The surface we're looking at belongs to dethiobiotin synthetase from Halobacteria. It takes in the strand at the end of the target's chain, the loops nearby and parts of the flanking helices. A 75-residue minibinder covers it, laying its first strand alongside the target's strand and its first helix across the neighbouring surface.

Here is the target: MGKRILVPVDGSEQAREAVDFALAEFPDAEMHLLHVINPADAGYSVQASMPTFSEEWYDRQKEQAENLFSEVESGATDFAGTFEEFVEVGKPTHTIVQHAEEHDVDQIVMGSHGRSGVTRILLGSVAETVVRRSPVPITVVR

And here is the starting binder: MLAITPEHRRDADGEPYLDIRSELEDEDGNTEYAHLLFYYEDAGVEQALELIDLILQARSLEAYRRIIARVAAAQ

The predicted pose of the binder on its target:
């Protein structure tokens, strides 16, 4: 039975490197591609206790996720496994850990930081938190 | 390509530790590996996370070897 591998994707170069690693390391896996839409990126107001994003913004985020998945899958010409696509709304760290638990994921493969990575610290806050909390092995790729 | 795989485990006595495996492959396909164990009561998860960040900084096999040797000597 092939492994079930969770690979969060966000369009960053680090996420692409993680995908490339996972495809090479687990060439016949069931690959879970996960994109997390974070409402905070839409200018969510904490003082108002309500998200302030539009349906147009959300639809655009879903389209971006579909494009990310398509790019990954079109580049995976030697991959013998399968892809399953997931778009979830929420905080990235919680969503990644929850997905791994709910779907009986065997391993997480992710980049060291995402689109808004910090200059000197290479282990981003999302990756760090997933390392602390992951119920399964997590590979961080650079 | 650098890959680091921490995994939370417990030993036979039930004591928790972080099992860290890492690999660096250079452009020529030369590869170095390391396997380090960090017990929570001794080194702590915080020290292990700092090590992960330090390993991520390695840009060559020589830098990688130096970092691993430094950590191994401190244990």
């Amino acid at each position: 039975m092939g492994k079930r591998i969770l690979v969060p994707v966000d369009g960053s170069e680090q996420a692409r490197e993680a995908v490339d690693f996972a495809l090479a390391e687990f060439p016949d896996a069931e690959m879970h591609l996960l994109h997390v839409i974070n409402p905070a990126d839409a200018g969510y107001s904490v003082q108002a206790s309500m998200p302030t994003f539009s349906e147009e913004w959300y639809d655009r985020q879903k389209e971006q996720a579909e494009n990310l998945f398509s790019e990954v899958e079109s580049g995976a010409t030697d991959f013998a496994g399968t892809f399953e696509e997931f778009v979830e709304v929420g905080k990235p760290t919680h969503t990644i850990v929850q997905h791994a638990e709910e779907h009986d994921v065997d391993q997480i493969v992710m980049g060291s930081h995402g689109r808004s990575g910090v200059t000197r610290i290479l282990l981003g806050s999302v990756a760090e938190t997933v390392v602390r909390r992951s119920p399964v092995p997590i590979t961080v790729v650079r | 390509m650098l890959a680091i795989t921490p995994e939370h485990r417990r030993d036979a006595d039930g004591e928790p530790y972080l099992d860290i495996r890492s690999e660096l492959e250079d452009e020529d396909g030369n590869t170095e590996y390391a396997h380090l164990l960090f017990y929570y009561e001794d080194a702590g998860v915080e020290q292990a996370l700092e090590l992960i960040d330090l390993i991520l900084q390695a840009r060559s096999l020589e830098a990688y070897r130096r970092i691993i040797a430094r950590v191994a000597a401190a244990q």

None of these binders has been made or tested, so every structure and binding effect is computed. We'll compare each variant with the working design, meaning the best one so far. Substitutions are always in the binder.

## Variant 1: Leu36His, Tyr40Glu and Val45Leu

Leu36, in the binder's third strand, and Tyr40, in a loop, have no lasting contact with the target. Val45, in the first helix, just grazes target Arg132.

The short version for this trio: likely much better binding. His36 and Glu40 stay off the interface, Leu45 still only grazes Arg132, and binder Asp53 loses its hydrogen bond to the backbone of target Leu122. These contacts don't explain the gain, and we can't credit any one substitution. All three go into the working design.

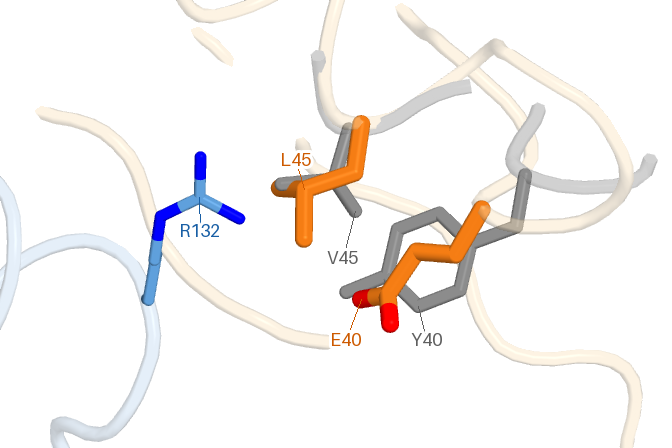
Val45Leu and Tyr40Glu with target Arg132, showing old side chains in gray, new ones in orange and the target in blue. Throughout, dashed lines are the polar contacts of just the one model drawn; a bond that most other predictions lack is treated as absent in the text.

## Variant 2: Ile4Leu

Ile4, in the binder's first strand, makes a backbone hydrogen bond with target Val140.

In the prediction, Ile4Leu behaves as a badly compromised binder. No reliable bound arrangement emerges. Isoleucine branches right next to the backbone, which favors strands, so moving that branch outward may unsettle the pairing. We keep Ile4.

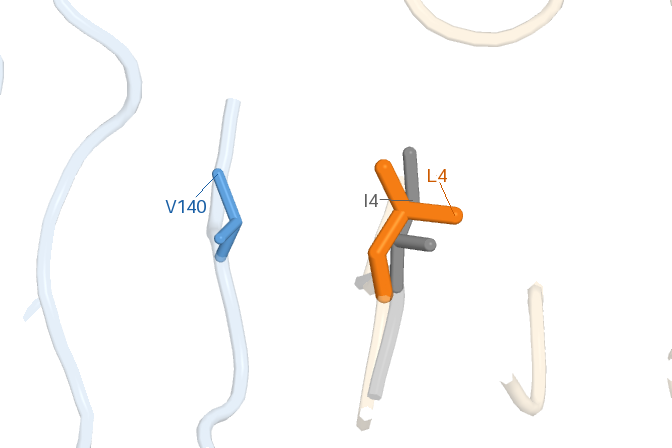
Ile4Leu laid onto the working design's pose, beside target Val140.

## Variant 3: Glu46Asp, Ile52Leu and Leu56Phe

All three sit in the binder's first helix. Glu46 forms a salt bridge with target Arg132, and Ile52 rests against target Leu123. Leu56 nestles among target Ser112, Ile121, Leu122, Leu123 and Arg142, with its backbone hydrogen-bonded to that arginine.

Introduce these together and what you get is a steep decline in predicted binding. The binder can't be placed with confidence. A shorter acid might strain the salt bridge, and reshaped hydrophobic side chains might fit poorly, but we can't separate the effects. None is kept.

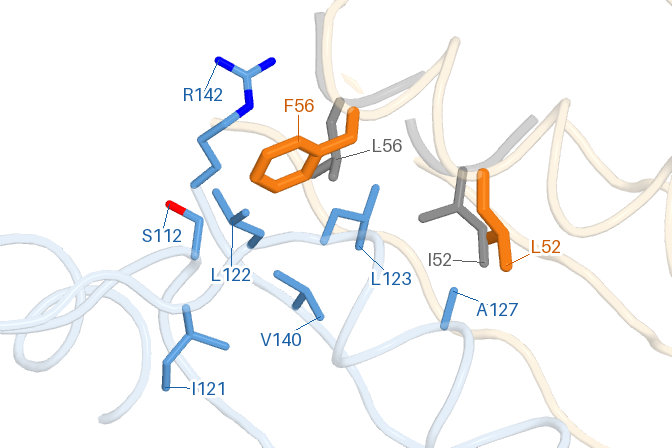
Leu56Phe and Ile52Leu among target residues including Ser112, Ile121, Leu122, Leu123 and Arg142.

## Variant 4: Gln57Met

Gln57, at the end of the binder's first helix, leans on target Arg120.

Here's what Gln57Met does to this binder: it leaves predicted affinity about where it was. Methionine lies against target Ile121 and Leu122 instead. Those are natural partners for a nonpolar side chain, but the exchange seems to be an even trade, and Gln57 stays.

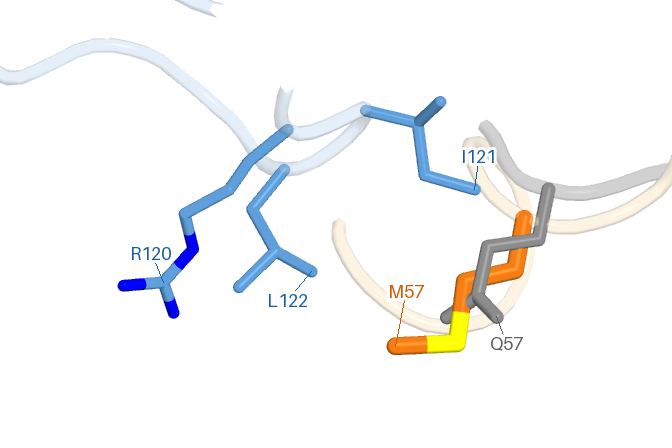
Gln57Met with target Arg120, Ile121 and Leu122.

## Variant 5: Glu7Phe

Back on the binder's first strand, Glu7 lies against target Pro137.

Against the working design, the Glu7Phe variant loses heavily on predicted affinity. Phenylalanine still meets Pro137, but look along the strand. Binder Pro6 loses its backbone hydrogen bond with target Ile138, and binder His8 loses its bond to the backbone of target Arg132. Binder Asp53 also comes away from target Leu122. Accommodating the ring probably shifts the binder, so we keep Glu7.

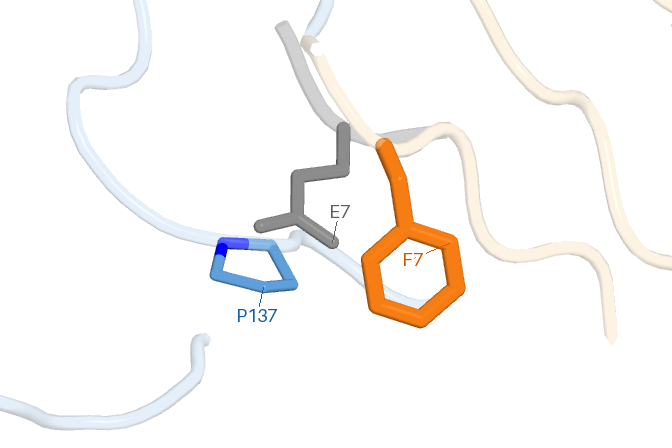
Glu7Phe beside target Pro137.

## Variant 6: Ile55Arg

Ile55, in the binder's first helix, only brushes target Arg142.

The short version for Ile55Arg: likely much worse binding. There's no trustworthy complex to inspect. Isoleucine may support the binder's own fold, a job that a charged side chain would do poorly, and repulsion from Arg142 could add to the cost. Ile55 stays.

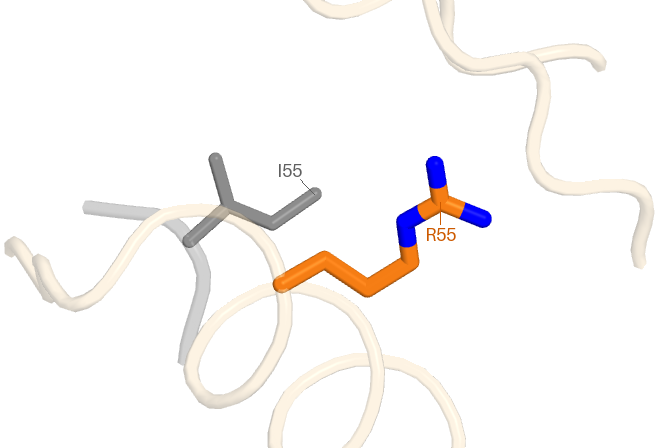
Ile55Arg laid onto the working design's pose, with no target residue near enough to draw.

## Variant 7: Leu56Glu

Recall that binder Leu56 touches target Ser112, Arg142 and the loop stretch of Ile121, Leu122 and Leu123.

As modelled, Leu56Glu behaves as a severely weakened binder. It finds no convincing position on the target. That stretch is hydrophobic, and pushing a carboxylate against it probably strips water from the charge with little in return, even with an arginine nearby. We keep the leucine.

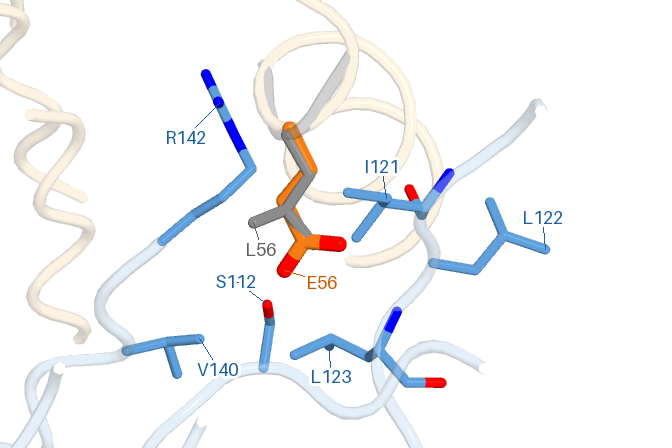
Leu56Glu laid onto the working design's pose, with target Ser112, Ile121, Leu122, Leu123, Val140 and Arg142.

## Variant 8: Thr5Trp

Thr5, in the binder's first strand, both touches target Thr139 and hydrogen-bonds to it.

Introduce Thr5Trp and you get a large drop in expected binding. Tryptophan keeps both kinds of contact with Thr139, and binder Leu45 even settles against target Arg132. But the backbone bond between binder Pro6 and target Ile138 disappears, suggesting that the bulky ring pries the strands apart. Thr5 stays.

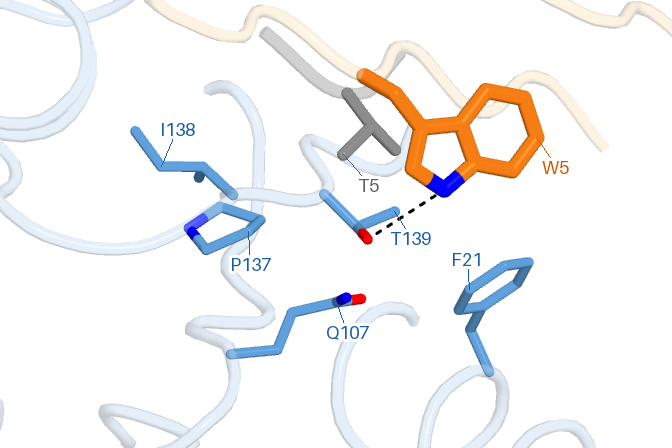
Thr5Trp with target Phe21, Gln107, Pro137, Ile138 and Thr139.

## Variant 9: Ile4Tyr

We return to binder Ile4, whose backbone pairs with target Val140, this time putting in an aromatic ring.

Here's what Ile4Tyr does: it sharply lowers computed affinity. The binder's placement is too uncertain to read contacts from. Leucine and tyrosine both fare badly here, which suggests that the site depends on isoleucine's compact, branched shape. We keep Ile4.

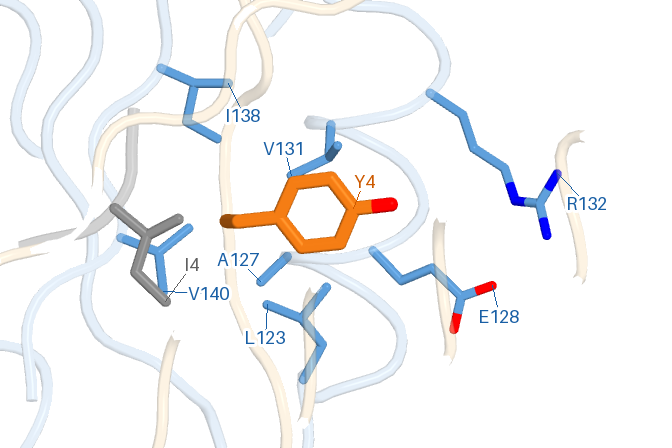
Ile4Tyr laid onto the working design's pose, among target residues including Leu123, Val131, Ile138 and Val140.

## Variant 10: Ile55His

Now histidine replaces binder Ile55, the helix residue in glancing contact with target Arg142.

Against the working design, Ile55His loses by a wide margin on predicted affinity. No dependable bound structure comes out. Histidine is mostly neutral, so charge repulsion can hardly explain both this result and the arginine one. Lost hydrophobic packing within the binder would fit both, though that's an inference. Ile55 remains.

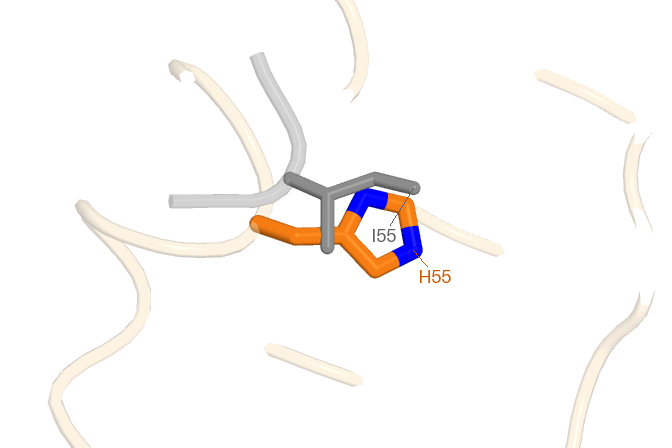
Ile55His, with no target residue close enough to be shown.

## Variant 11: Glu23Arg

Glu23 sits on the binder's second strand and makes no consistent contact with the target.

The short version for Glu23Arg: likely better binding. Arg23 forms a salt bridge with Glu25, on a target helix. Swapping an acid for a long, positive side chain plausibly helps by extending the interface to an oppositely charged partner. Arg23 joins the working design.

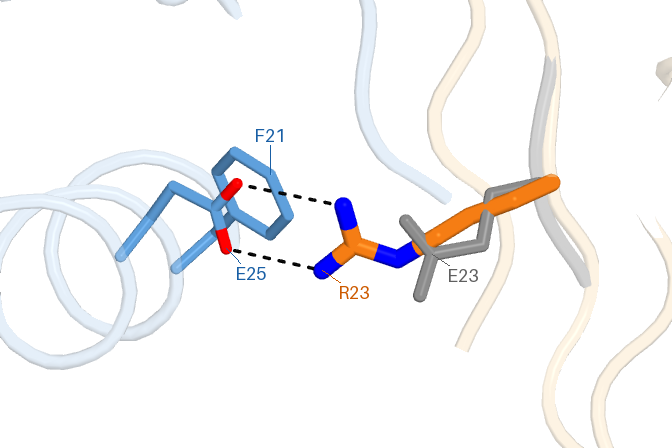
Glu23Arg with target Phe21 and Glu25.

## Variant 12: Leu56Gln

Here a neutral, polar side chain replaces binder Leu56, which lies against target Ser112, Ile121, Leu122, Leu123 and Arg142.

Leu56Gln is predicted to behave as a much poorer binder. Glutamine hydrogen-bonds to Ser112, still touches Ile121 and keeps the backbone bond to Arg142, while binder Leu45 gains contact with target Arg132. But the packing against target Leu122, Leu123 and Arg142 is gone. Together with the glutamate result, this suggests that nonpolar coverage matters more here than an added hydrogen bond. Leu56 stays.

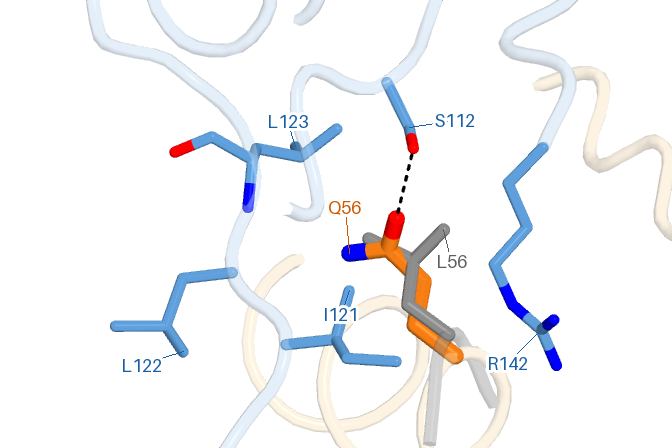
Leu56Gln with target Ser112, Ile121, Leu122, Leu123 and Arg142.

## Variant 13: Thr5Val

Binder Thr5 rests on target Thr139 and hydrogen-bonds to it. Valine has nearly the same shape, with a methyl in place of the hydroxyl.

Introduce Thr5Val and what you get is a major decline in modelled binding. Valine still touches Thr139, but the hydrogen bond is lost, which is the likely cost. Remember that tryptophan keeps a bond and still does badly, so this position seems to need both small size and a polar group. We keep threonine.

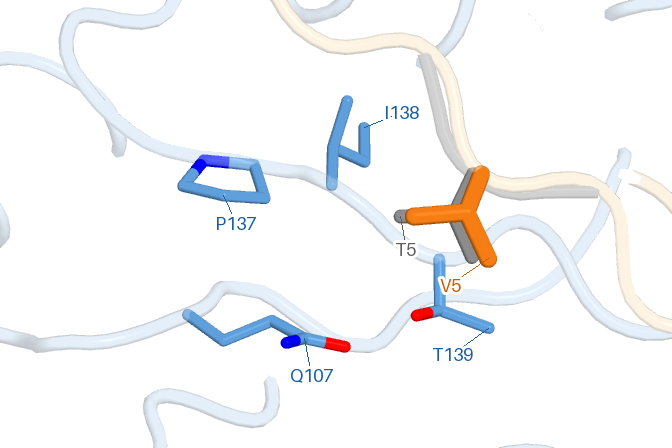
Thr5Val with target Gln107, Pro137, Ile138 and Thr139.

## Variant 14: Ala3Leu

Ala3, in the binder's first strand, sits against target Phe21.

Here's what Ala3Leu does to this binder: it greatly lowers expected affinity. Leucine reaches target Thr139 and Val141 as well as Phe21, yet the salt bridge from binder Arg23 to target Glu25 breaks. The larger side chain may crowd this corner, costing more than its extra contact earns. Ala3 stays.

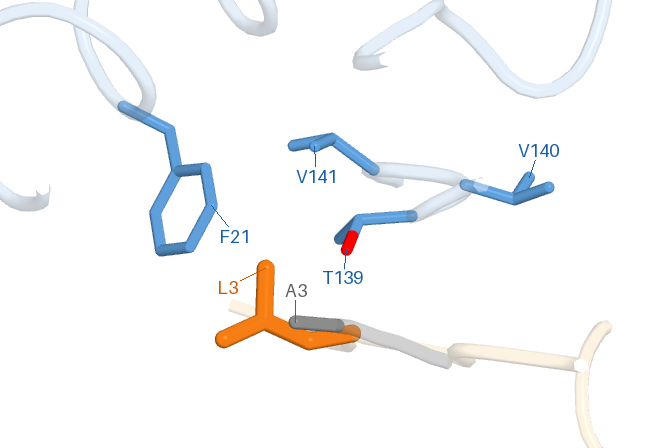
Ala3Leu with target Phe21, Thr139, Val140 and Val141.

## Variant 15: Glu7Phe

Glu7Phe comes up again, now in a binder carrying Arg23. The original glutamate still rests on target Pro137.

Against this working design, the variant loses badly on computed affinity. The ring keeps the Pro137 contact, but the bonds from binder Pro6 to target Ile138 and from binder His8 to target Arg132 vanish again. Binder Leu56 also slips off target Ile121. The repeated losses support the idea of a displaced strand, and Glu7 stays.

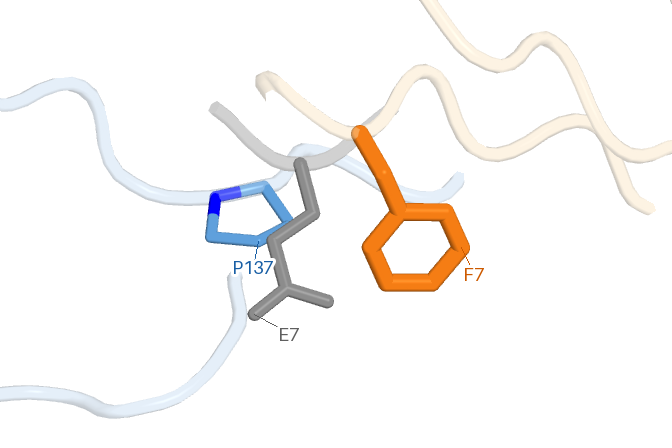
Glu7Phe next to target Pro137.

## Variant 16: Pro6Ala

Pro6, in the binder's first strand, presses against target Val131 and Ile138 and shares a backbone hydrogen bond with Ile138.

The short version for Pro6Ala: likely better binding. Alanine keeps the backbone bond but gives up proline's packing. Binder Thr5 also stops packing against target Thr139, while binder Leu45 closes onto target Arg132. Proline has a constrained backbone and no amide hydrogen, so alanine may let the strand pair more comfortably. We carry Ala6 forward.

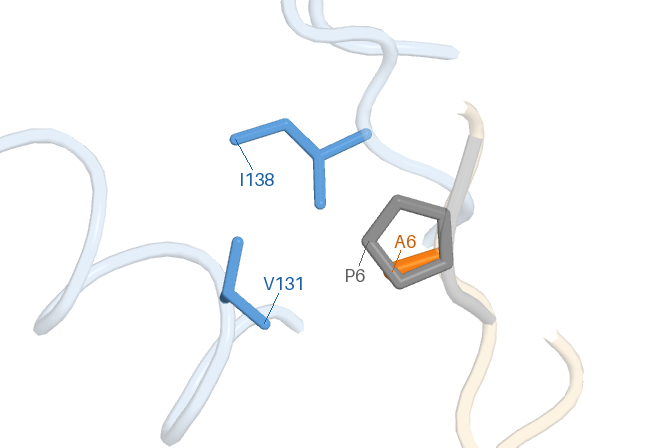
Pro6Ala with target Val131 and Ile138.

## What this target wants

The best design overall carries Pro6Ala, Glu23Arg, Leu36His, Tyr40Glu and Val45Leu. It has a confidently modelled interface and is predicted to bind far better than the starting binder.

Here is its sequence: MLAITAEHRRDADGEPYLDIRSRLEDEDGNTEYAHHLFYEEDAGLEQALELIDLILQARSLEAYRRIIARVAAAQ

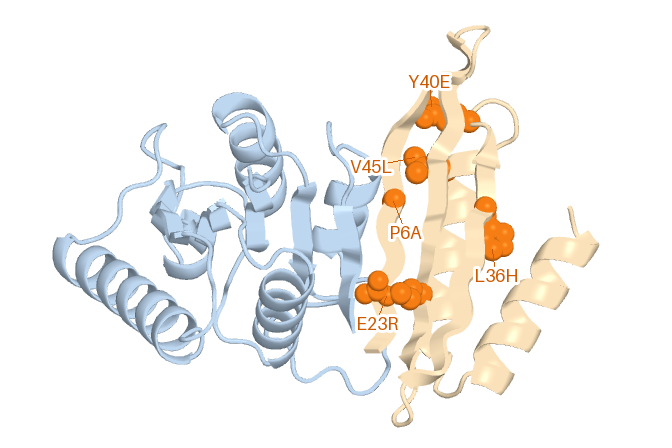
The whole final complex, with the target in pale blue, the binder in pale orange and side chains that differ from the start as orange spheres.

So what do the predictions favor? First, a well-paired strand, with the backbones of binder Leu2, Ile4 and Ala6 bonded to target Arg142, Val140 and Ile138. Along it they prefer a small Ala3 against target Phe21, isoleucine at position 4, a compact hydrogen-bonding Thr5 for target Thr139, and alanine over proline at position 6. Binder Glu7 rests on target Pro137, and binder His8 bonds to the backbone of target Val131 and Arg132.

Second, they favor a helix with an aliphatic face. Binder Leu49 meets target Val131, Ile52 meets target Leu123, and Leu56 covers the target's hydrophobic loop. Binder Ile55 seems to matter despite hardly reaching the target. Third, they favor complementary charges, with binder Arg23 facing target Glu25. Binder Glu46 likewise pairs with target Arg132, though it is never changed alone.

As for what to avoid, the predictions argue against bulky replacements along the binder's first strand, removing the hydroxyl at position 5, and polar or charged side chains at positions 55 and 56. On this surface, they favor preserving the strand pairing and the nonpolar cover over adding contacts at their expense.